# Designing a minibinder for a putative zona occludens toxin

The target is a putative zona occludens toxin from Pseudomonadota, or possibly one domain of it.

Target sequence: MAIKYHHGAPGSFKTSGAIADDLPKAVKAGRLVITNIRGISPLRVRDVFRKVHKIEAPESFHIEVFNDENPEDYEKLRRFYHWAPKGAMFFFDEVYNLWDPDQKEFSELDYPGGREAAERDGREPTLRSAFAKHRHYNWDFIIAAQNMCAGSAET

Starting binder: MTVKERLLEYLEKSGRSTVTVSDLIDLYESDEDVYEIDNIEELYDVLESGNFKEKVKKMSDDDVEDLMFILKRGLGYSGNDIIDLN

Here is the predicted structure of the unmutated complex.
């Protein structure tokens, strides 16, 4: 699985669908989860998994929760491909807040030192290349977003 | 009409050698369903390797929908980005 989108009208509980359908896969596989989804607690997830699925999550399973209302977390999350370990599984909520399609360009997010530095460090130089080549890093993305047209025509 | 049909109709009428992402993003209508895309690198290659119109003609409707979804959701593309049709 590479990129999976949960989208629809506001209030359609896309985040609950991503949690119900896809988070158990990450738990069972013992993956590092990186997310901005609110209300997720590693302990609560392990407890629910134990009670619902009747097995203990692997000790390797871990969740890093980012608060994208915090400017430091927001900027770090937008630059996930600079720092995220191979094998991470990402659960992005409100993806338009992270990467606005109406933005003129994303070069502000380029890897520090450019392409040469990225190649030396084993990283992707741009946001575009990070999404394009996510399989090279064993990254999977579960994305929840409202069904809003960025840059829609007013005609 | 399918997204593929809308895209090909637009590209045929344009007569241009390039288009911007902004030219294309309204051709795709968002829906409420889950999308699962497992050929991302191939889709990005279609967008960046030229011959876009000819490549789109050979793609399935589902792959074209996924490609348009990538552009509309800003997964590394902005409205100013240029796509070579030839």

All structures and binding outcomes here are computer predictions rather than measurements.

## The binder's loops and second strand

The first design makes D81F, replacing a binder loop aspartate that forms a salt bridge with the target's R128. Assessed with D81F, the binder is predicted to fall far short of the starting design, which remains the baseline, the best design so far. Phenylalanine only grazes R128, and the binder's G76 loses its backbone hydrogen bond to that arginine. New contacts with the target's Y5 and H7 apparently cannot make up for the loss of a charge that helps hold the loop.

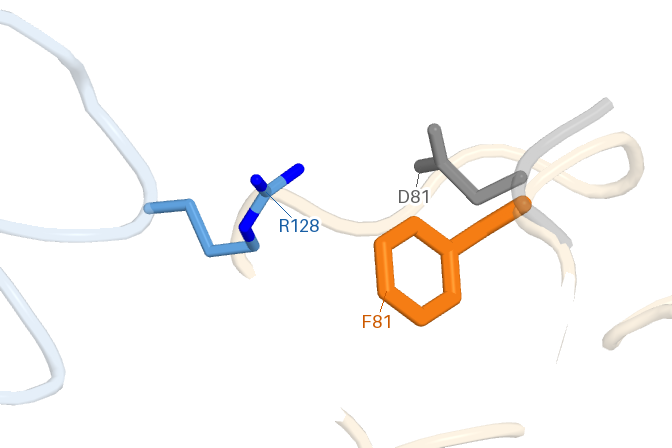
D81F beside the target's R128, with the old side chain in gray, the new one in orange and the target in blue. The close-ups each come from a single predicted structure, whose polar contacts are dashed; the text counts only contacts that most of the models share.

E36A shortens a glutamate in the binder's second strand that rests against the target's M1. Computed binding is weaker, so the glutamate stays. Alanine touches the target's K4 instead. A negative side chain may be useful near that lysine, although the model shows no salt bridge between them.

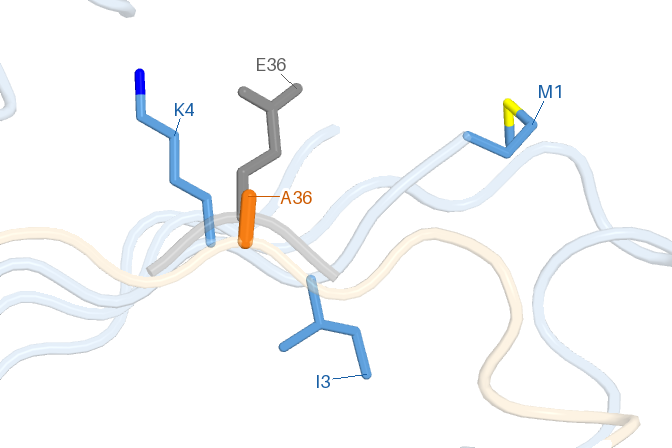
E36A with the target's M1, I3 and K4.

D31T+E32P changes the loop leading into that strand, where the binder's D31 has no consistent partner and E32 just brushes the target's H7. Following these substitutions, the modelled complex shows improved binding, and the design becomes the baseline. T31 meets the target's N147, while P32 still only brushes H7. Farther along, the binder's E36 reaches the target's A2, I40 reaches F131 and E41 forms a salt bridge with K133, though contacts with the target's H6 and H134 are lost. Proline may stiffen the loop and help seat what follows it, but neither substitution can be credited alone.

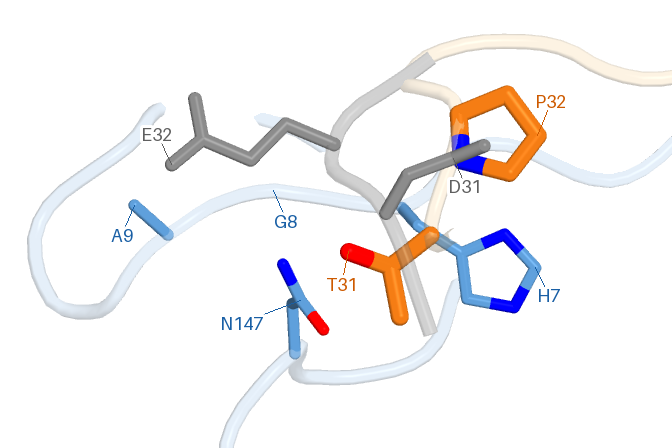
D31T+E32P with the target's H7, G8, A9 and N147.

D81N swaps the aspartate paired with the target's R128 for a neutral amide of similar size. Owing to this substitution, the complex is predicted to weaken, and D81 is retained. Asparagine hardly contacts R128, and the binder's I70 comes off the target's Y5. With both neutral replacements faring poorly, the charge at position 81 looks important.

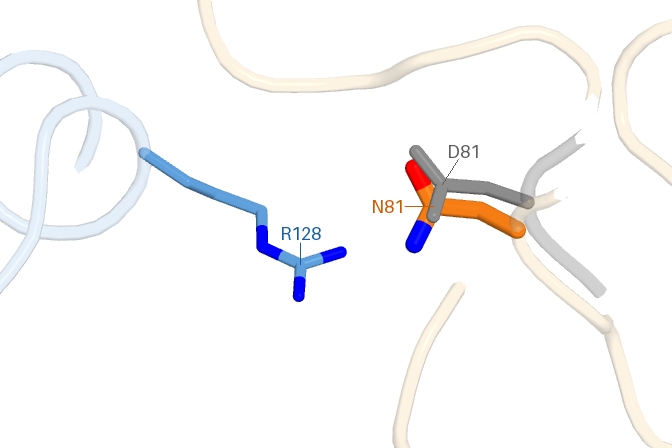
D81N beside the target's R128.

G79L adds a side chain to a binder loop glycine whose backbone hydrogen-bonds to that of the target's P101. Assessed in the model, this design outperforms the baseline and replaces it. Leucine keeps the hydrogen bond and lies against the target's D102 and A150. The binder's R73 also gains contact with the target's M148, while T31 leaves N147. The likely benefit is extra surface coverage with the backbone bond intact.

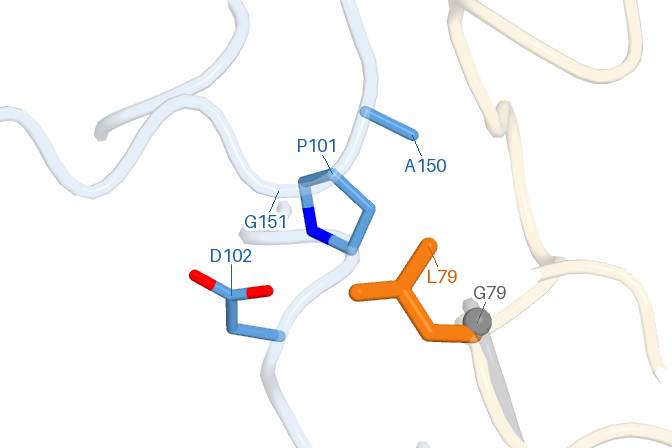
G79L with the target's P101, D102, A150 and G151.

## Where the strand meets the third helix

E41N alters a glutamate in the binder's third helix that touches the target's A132 and forms a salt bridge with K133. The computed result is much weaker binding, and the baseline holds. Asparagine still touches A132 but loses the salt bridge, suggesting that the charge pair is this position's main contribution.

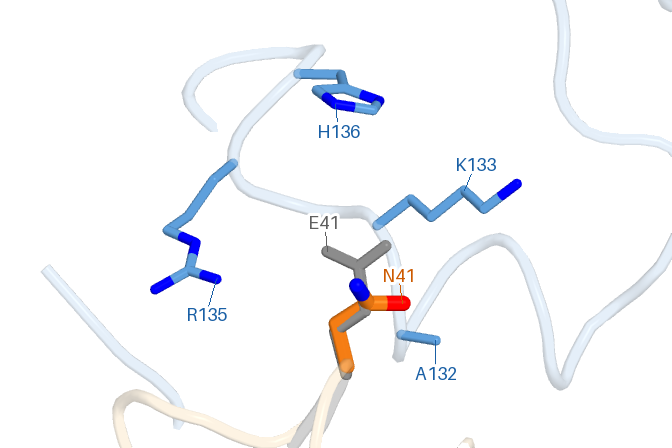
E41N with the target's A132, K133, R135 and H136.

E36H returns to the strand glutamate, which now sits against the target's A2 and K4. Following E36H, predicted binding is severely impaired, and the substitution is dropped. Histidine contacts the target's M1 and K4, while in the binder's helix I40 loses the target's F131 and E41 loses its bridge to K133. A change on the strand seems able to unsettle the neighboring helix.

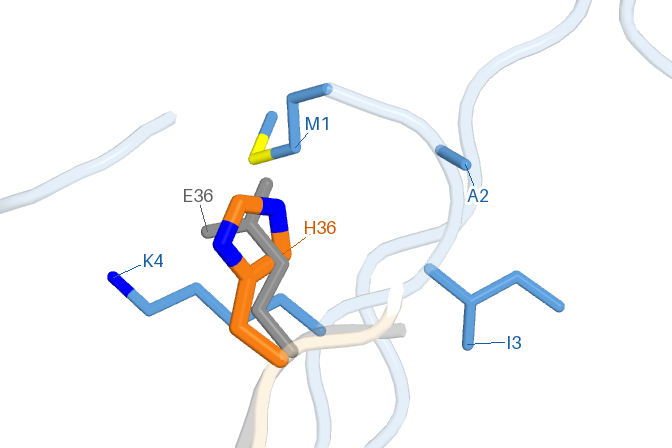
E36H with the target's M1, A2, I3 and K4.

T31F+I37E changes two binder residues: the loop threonine touching the target's H7 and M148, and the strand isoleucine whose backbone pairs with the target's I3. Owing to the pair, the complex is expected to weaken greatly, and neither is kept. The model cannot place this binder reliably, so there are no new contacts to explain the result. A bulky ring in the loop or a charge near the hydrophobic I3 could be responsible.

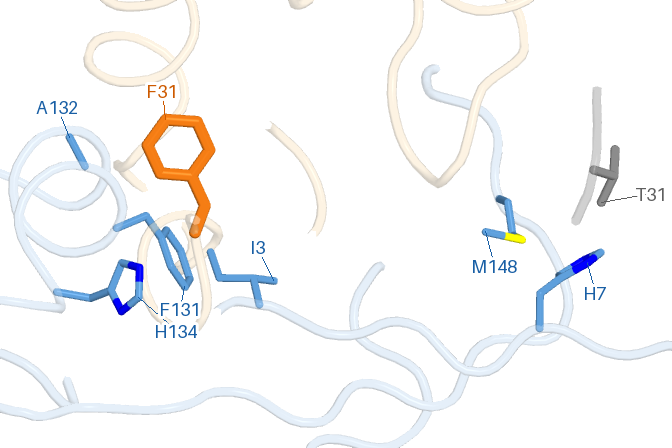
T31F, with the variant laid onto the earlier design's pose, shown with target residues including I3, H7 and M148.

D38W puts tryptophan in the short loop between the binder's strand and helix, where D38 makes a backbone hydrogen bond to the target's R135. On assessment, the binder is predicted to underperform the baseline by a wide margin, so D38 stays. No dependable bound arrangement emerges. Aspartate often stabilizes turns and helix starts, and a large aromatic group may not support the same local shape.

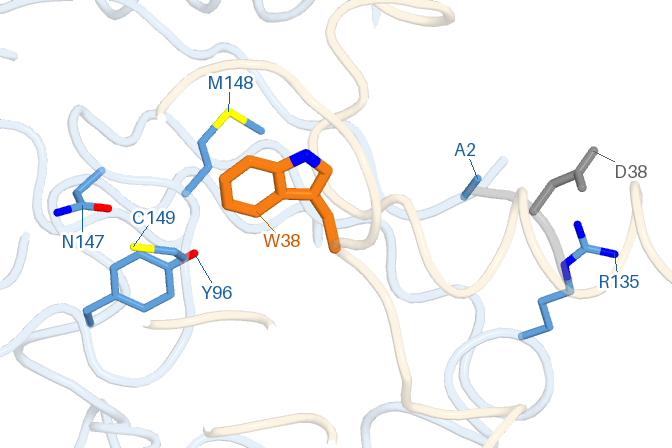
D38W laid onto the earlier design's pose, with target residues including A2, Y96 and R135.

## The strand and the loop at L75

V34F+L75A enlarges a strand valine that contacts the target's K4 and trims a loop leucine nestled among the target's I3, F131 and I143. Computed binding is far weaker, leaving the baseline in place. Again the binder's position is uncertain. Alanine would probably leave that hydrophobic patch poorly covered, and phenylalanine could crowd the strand, but the effects cannot be separated.

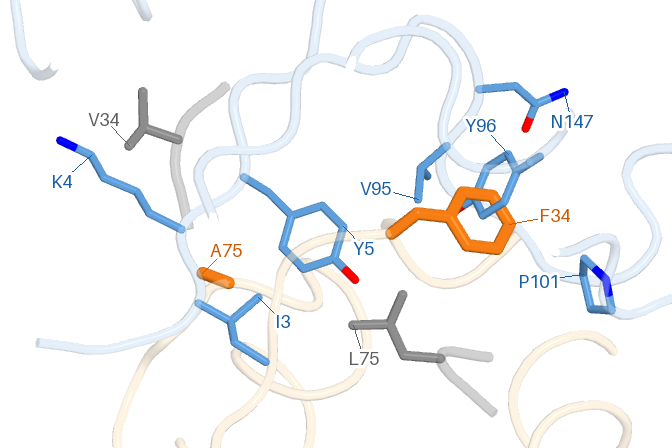
V34F+L75A laid onto the earlier design's pose, with target residues including I3, K4 and Y5.

E36F+L75M replaces the binder glutamate next to the target's A2 and K4, together with the same leucine on the hydrophobic patch. Following these changes, the complex shows sharply impaired binding in the model, and both are discarded. The binder shifts: F36 lands on the target's A18, D22 and D140, while M75 keeps F131 and I143 but misses I3. New contacts form with the target's S12, T15 and Q146, but the binder's D33 and Y35 lose their backbone bonds to the target's H7 and Y5. That broken pairing plausibly explains the decline, whichever substitution drives it.

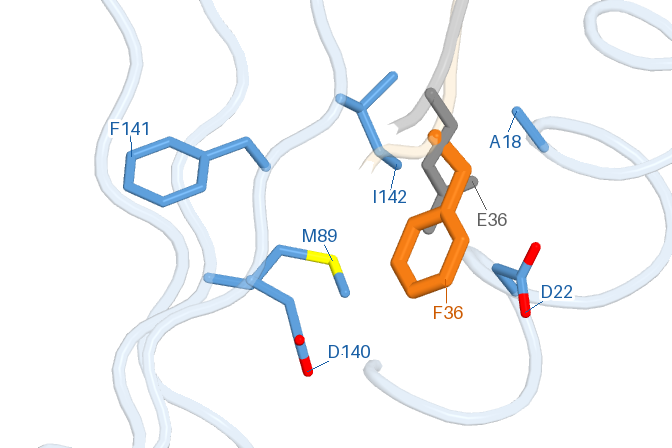
E36F, with the old binder laid onto the new pose, shown with target residues including A18, D22 and D140.

## Around the target's R128 and back to the strand

E48K reverses the charge of a glutamate in the binder's third helix that forms a salt bridge with the target's R128. With this substitution, the complex is predicted to hold together about as before, and the baseline keeps E48. Lysine finds no lasting partner. Elsewhere, the binder's T31 regains the target's N147, and its F69 and R73 engage the target's H7 as R73 leaves M148. Either these gains compensate, or this salt bridge matters less than the one from the binder's D81.

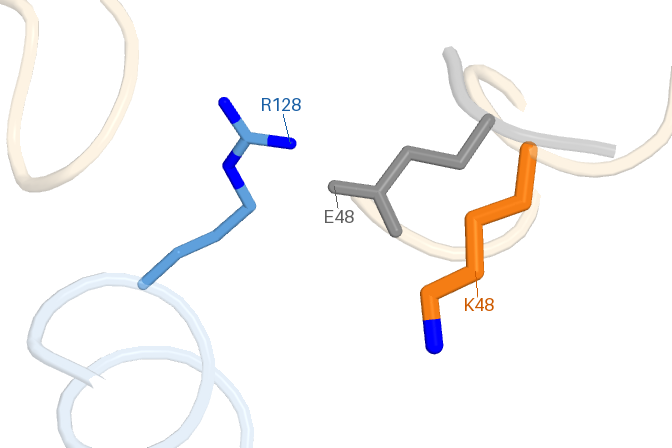
E48K beside the target's R128.

T31D+I40T restores the original aspartate at the loop position touching the target's H7 and M148, and changes a helix isoleucine that lies against the target's I3, F131 and A132. Assessed together, they leave the binder's predicted performance far below the baseline and are set aside. The binder moves, and neither new residue holds a contact. Its E41 also separates from the target's A132 and K133, and its R73 from M148. Threonine may be too small and polar for position 40, though the loop change could contribute too.

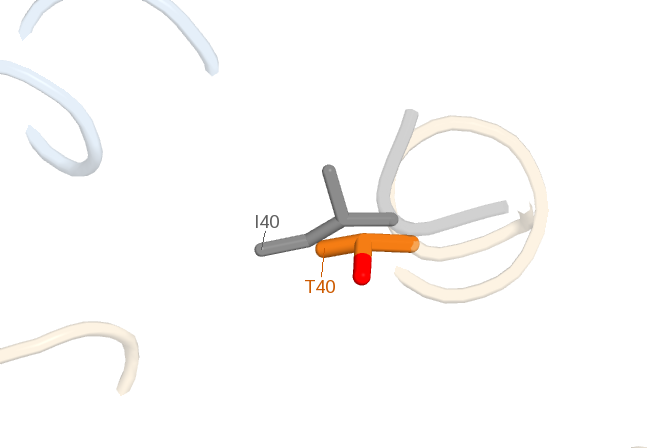
I40T, with the old binder laid onto the new pose and no target residue close enough to be drawn.

Y77F removes the hydroxyl from a binder loop tyrosine resting on the target's R128. The computed outcome is tighter binding, and this design becomes the baseline. Phenylalanine rests on R128 just as tyrosine does, so the contacts do not explain the gain. Perhaps the ring does the useful work, and the hydroxyl is costly to bury.

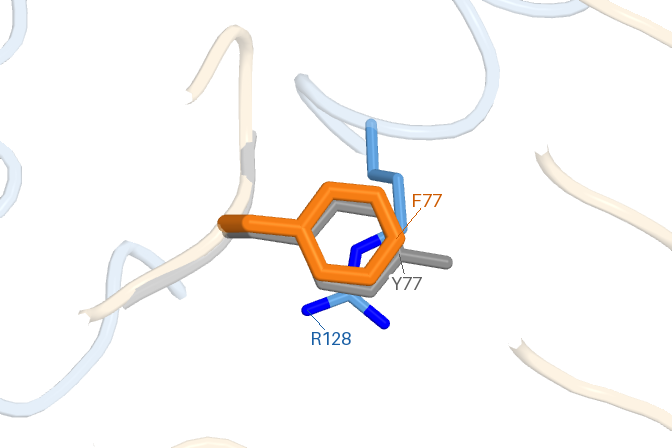
Y77F beside the target's R128.

Y44R replaces a tyrosine in the binder's third helix that covers the target's R128 and A132. Following Y44R, predicted binding is greatly impaired, so the tyrosine remains. The model settles on no trustworthy placement. A reasonable inference is that losing the ring and putting a positive charge against R128 both hurt.

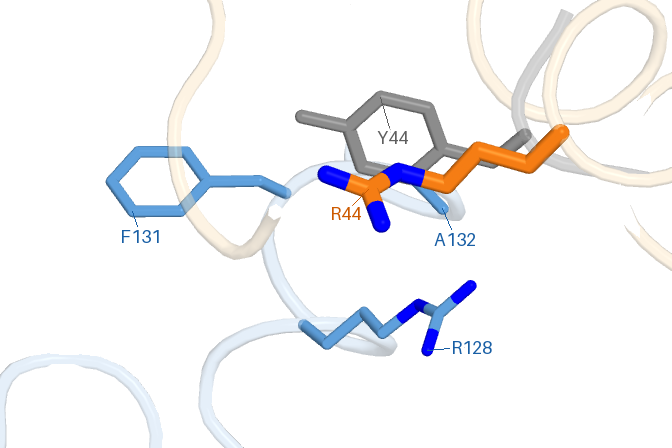
Y44R with the target's R128, F131 and A132.

V34T+Y35Q makes two binder strand residues more polar: V34, which touches the target's K4, and Y35, whose backbone pairs with the target's Y5. Owing to these substitutions, the modelled complex weakens, and they are not carried forward. T34 contacts the target's H6 instead, Q35 keeps the backbone bond, and the binder's I40 loses the target's F131. Side chains therefore seem to matter even when the pairing survives, though either change could be the cause.

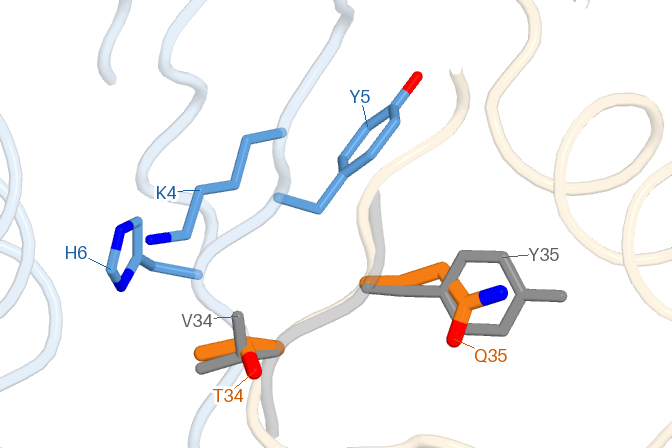
V34T+Y35Q with the target's K4, Y5 and H6.

## The whole interface

The best design carries D31T+E32P+Y77F+G79L. It is predicted to bind far better than the starting binder, and its interface is modelled with confidence.

Final binder: MTVKERLLEYLEKSGRSTVTVSDLIDLYESTPDVYEIDNIEELYDVLESGNFKEKVKKMSDDDVEDLMFILKRGLGFSLNDIIDLN

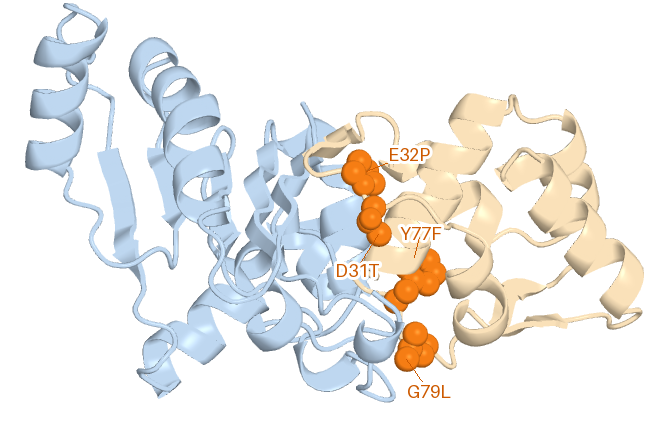
The final complex, with the target in pale blue, the binder in pale orange and the side chains that differ from the start as orange spheres.

The predictions favor a binder whose backbone at D33, Y35 and I37 pairs with the target's H7, Y5 and I3. Along that stretch they prefer glutamate at 36 and the valine and tyrosine combination at 34 and 35, with threonine and proline together at 31 and 32. The binder's I40 and L75 cover the hydrophobic patch around the target's I3 and F131. Both probably need substantial nonpolar side chains, although each is tested only alongside another substitution.

Around the target's R128, the predictions favor a negative charge at binder position 81 and aromatic rings at 44 and 77, with phenylalanine preferred at 77. They also favor glutamate at 41 to pair with the target's K133, and leucine at 79 against the target's D102. Position 48 appears more forgiving.

The changes to avoid, by these predictions, are neutralizing the binder's D81 or E41, replacing E36 with alanine or histidine, putting tryptophan at 38 or arginine at 44, and making combinations that pull the paired strands apart.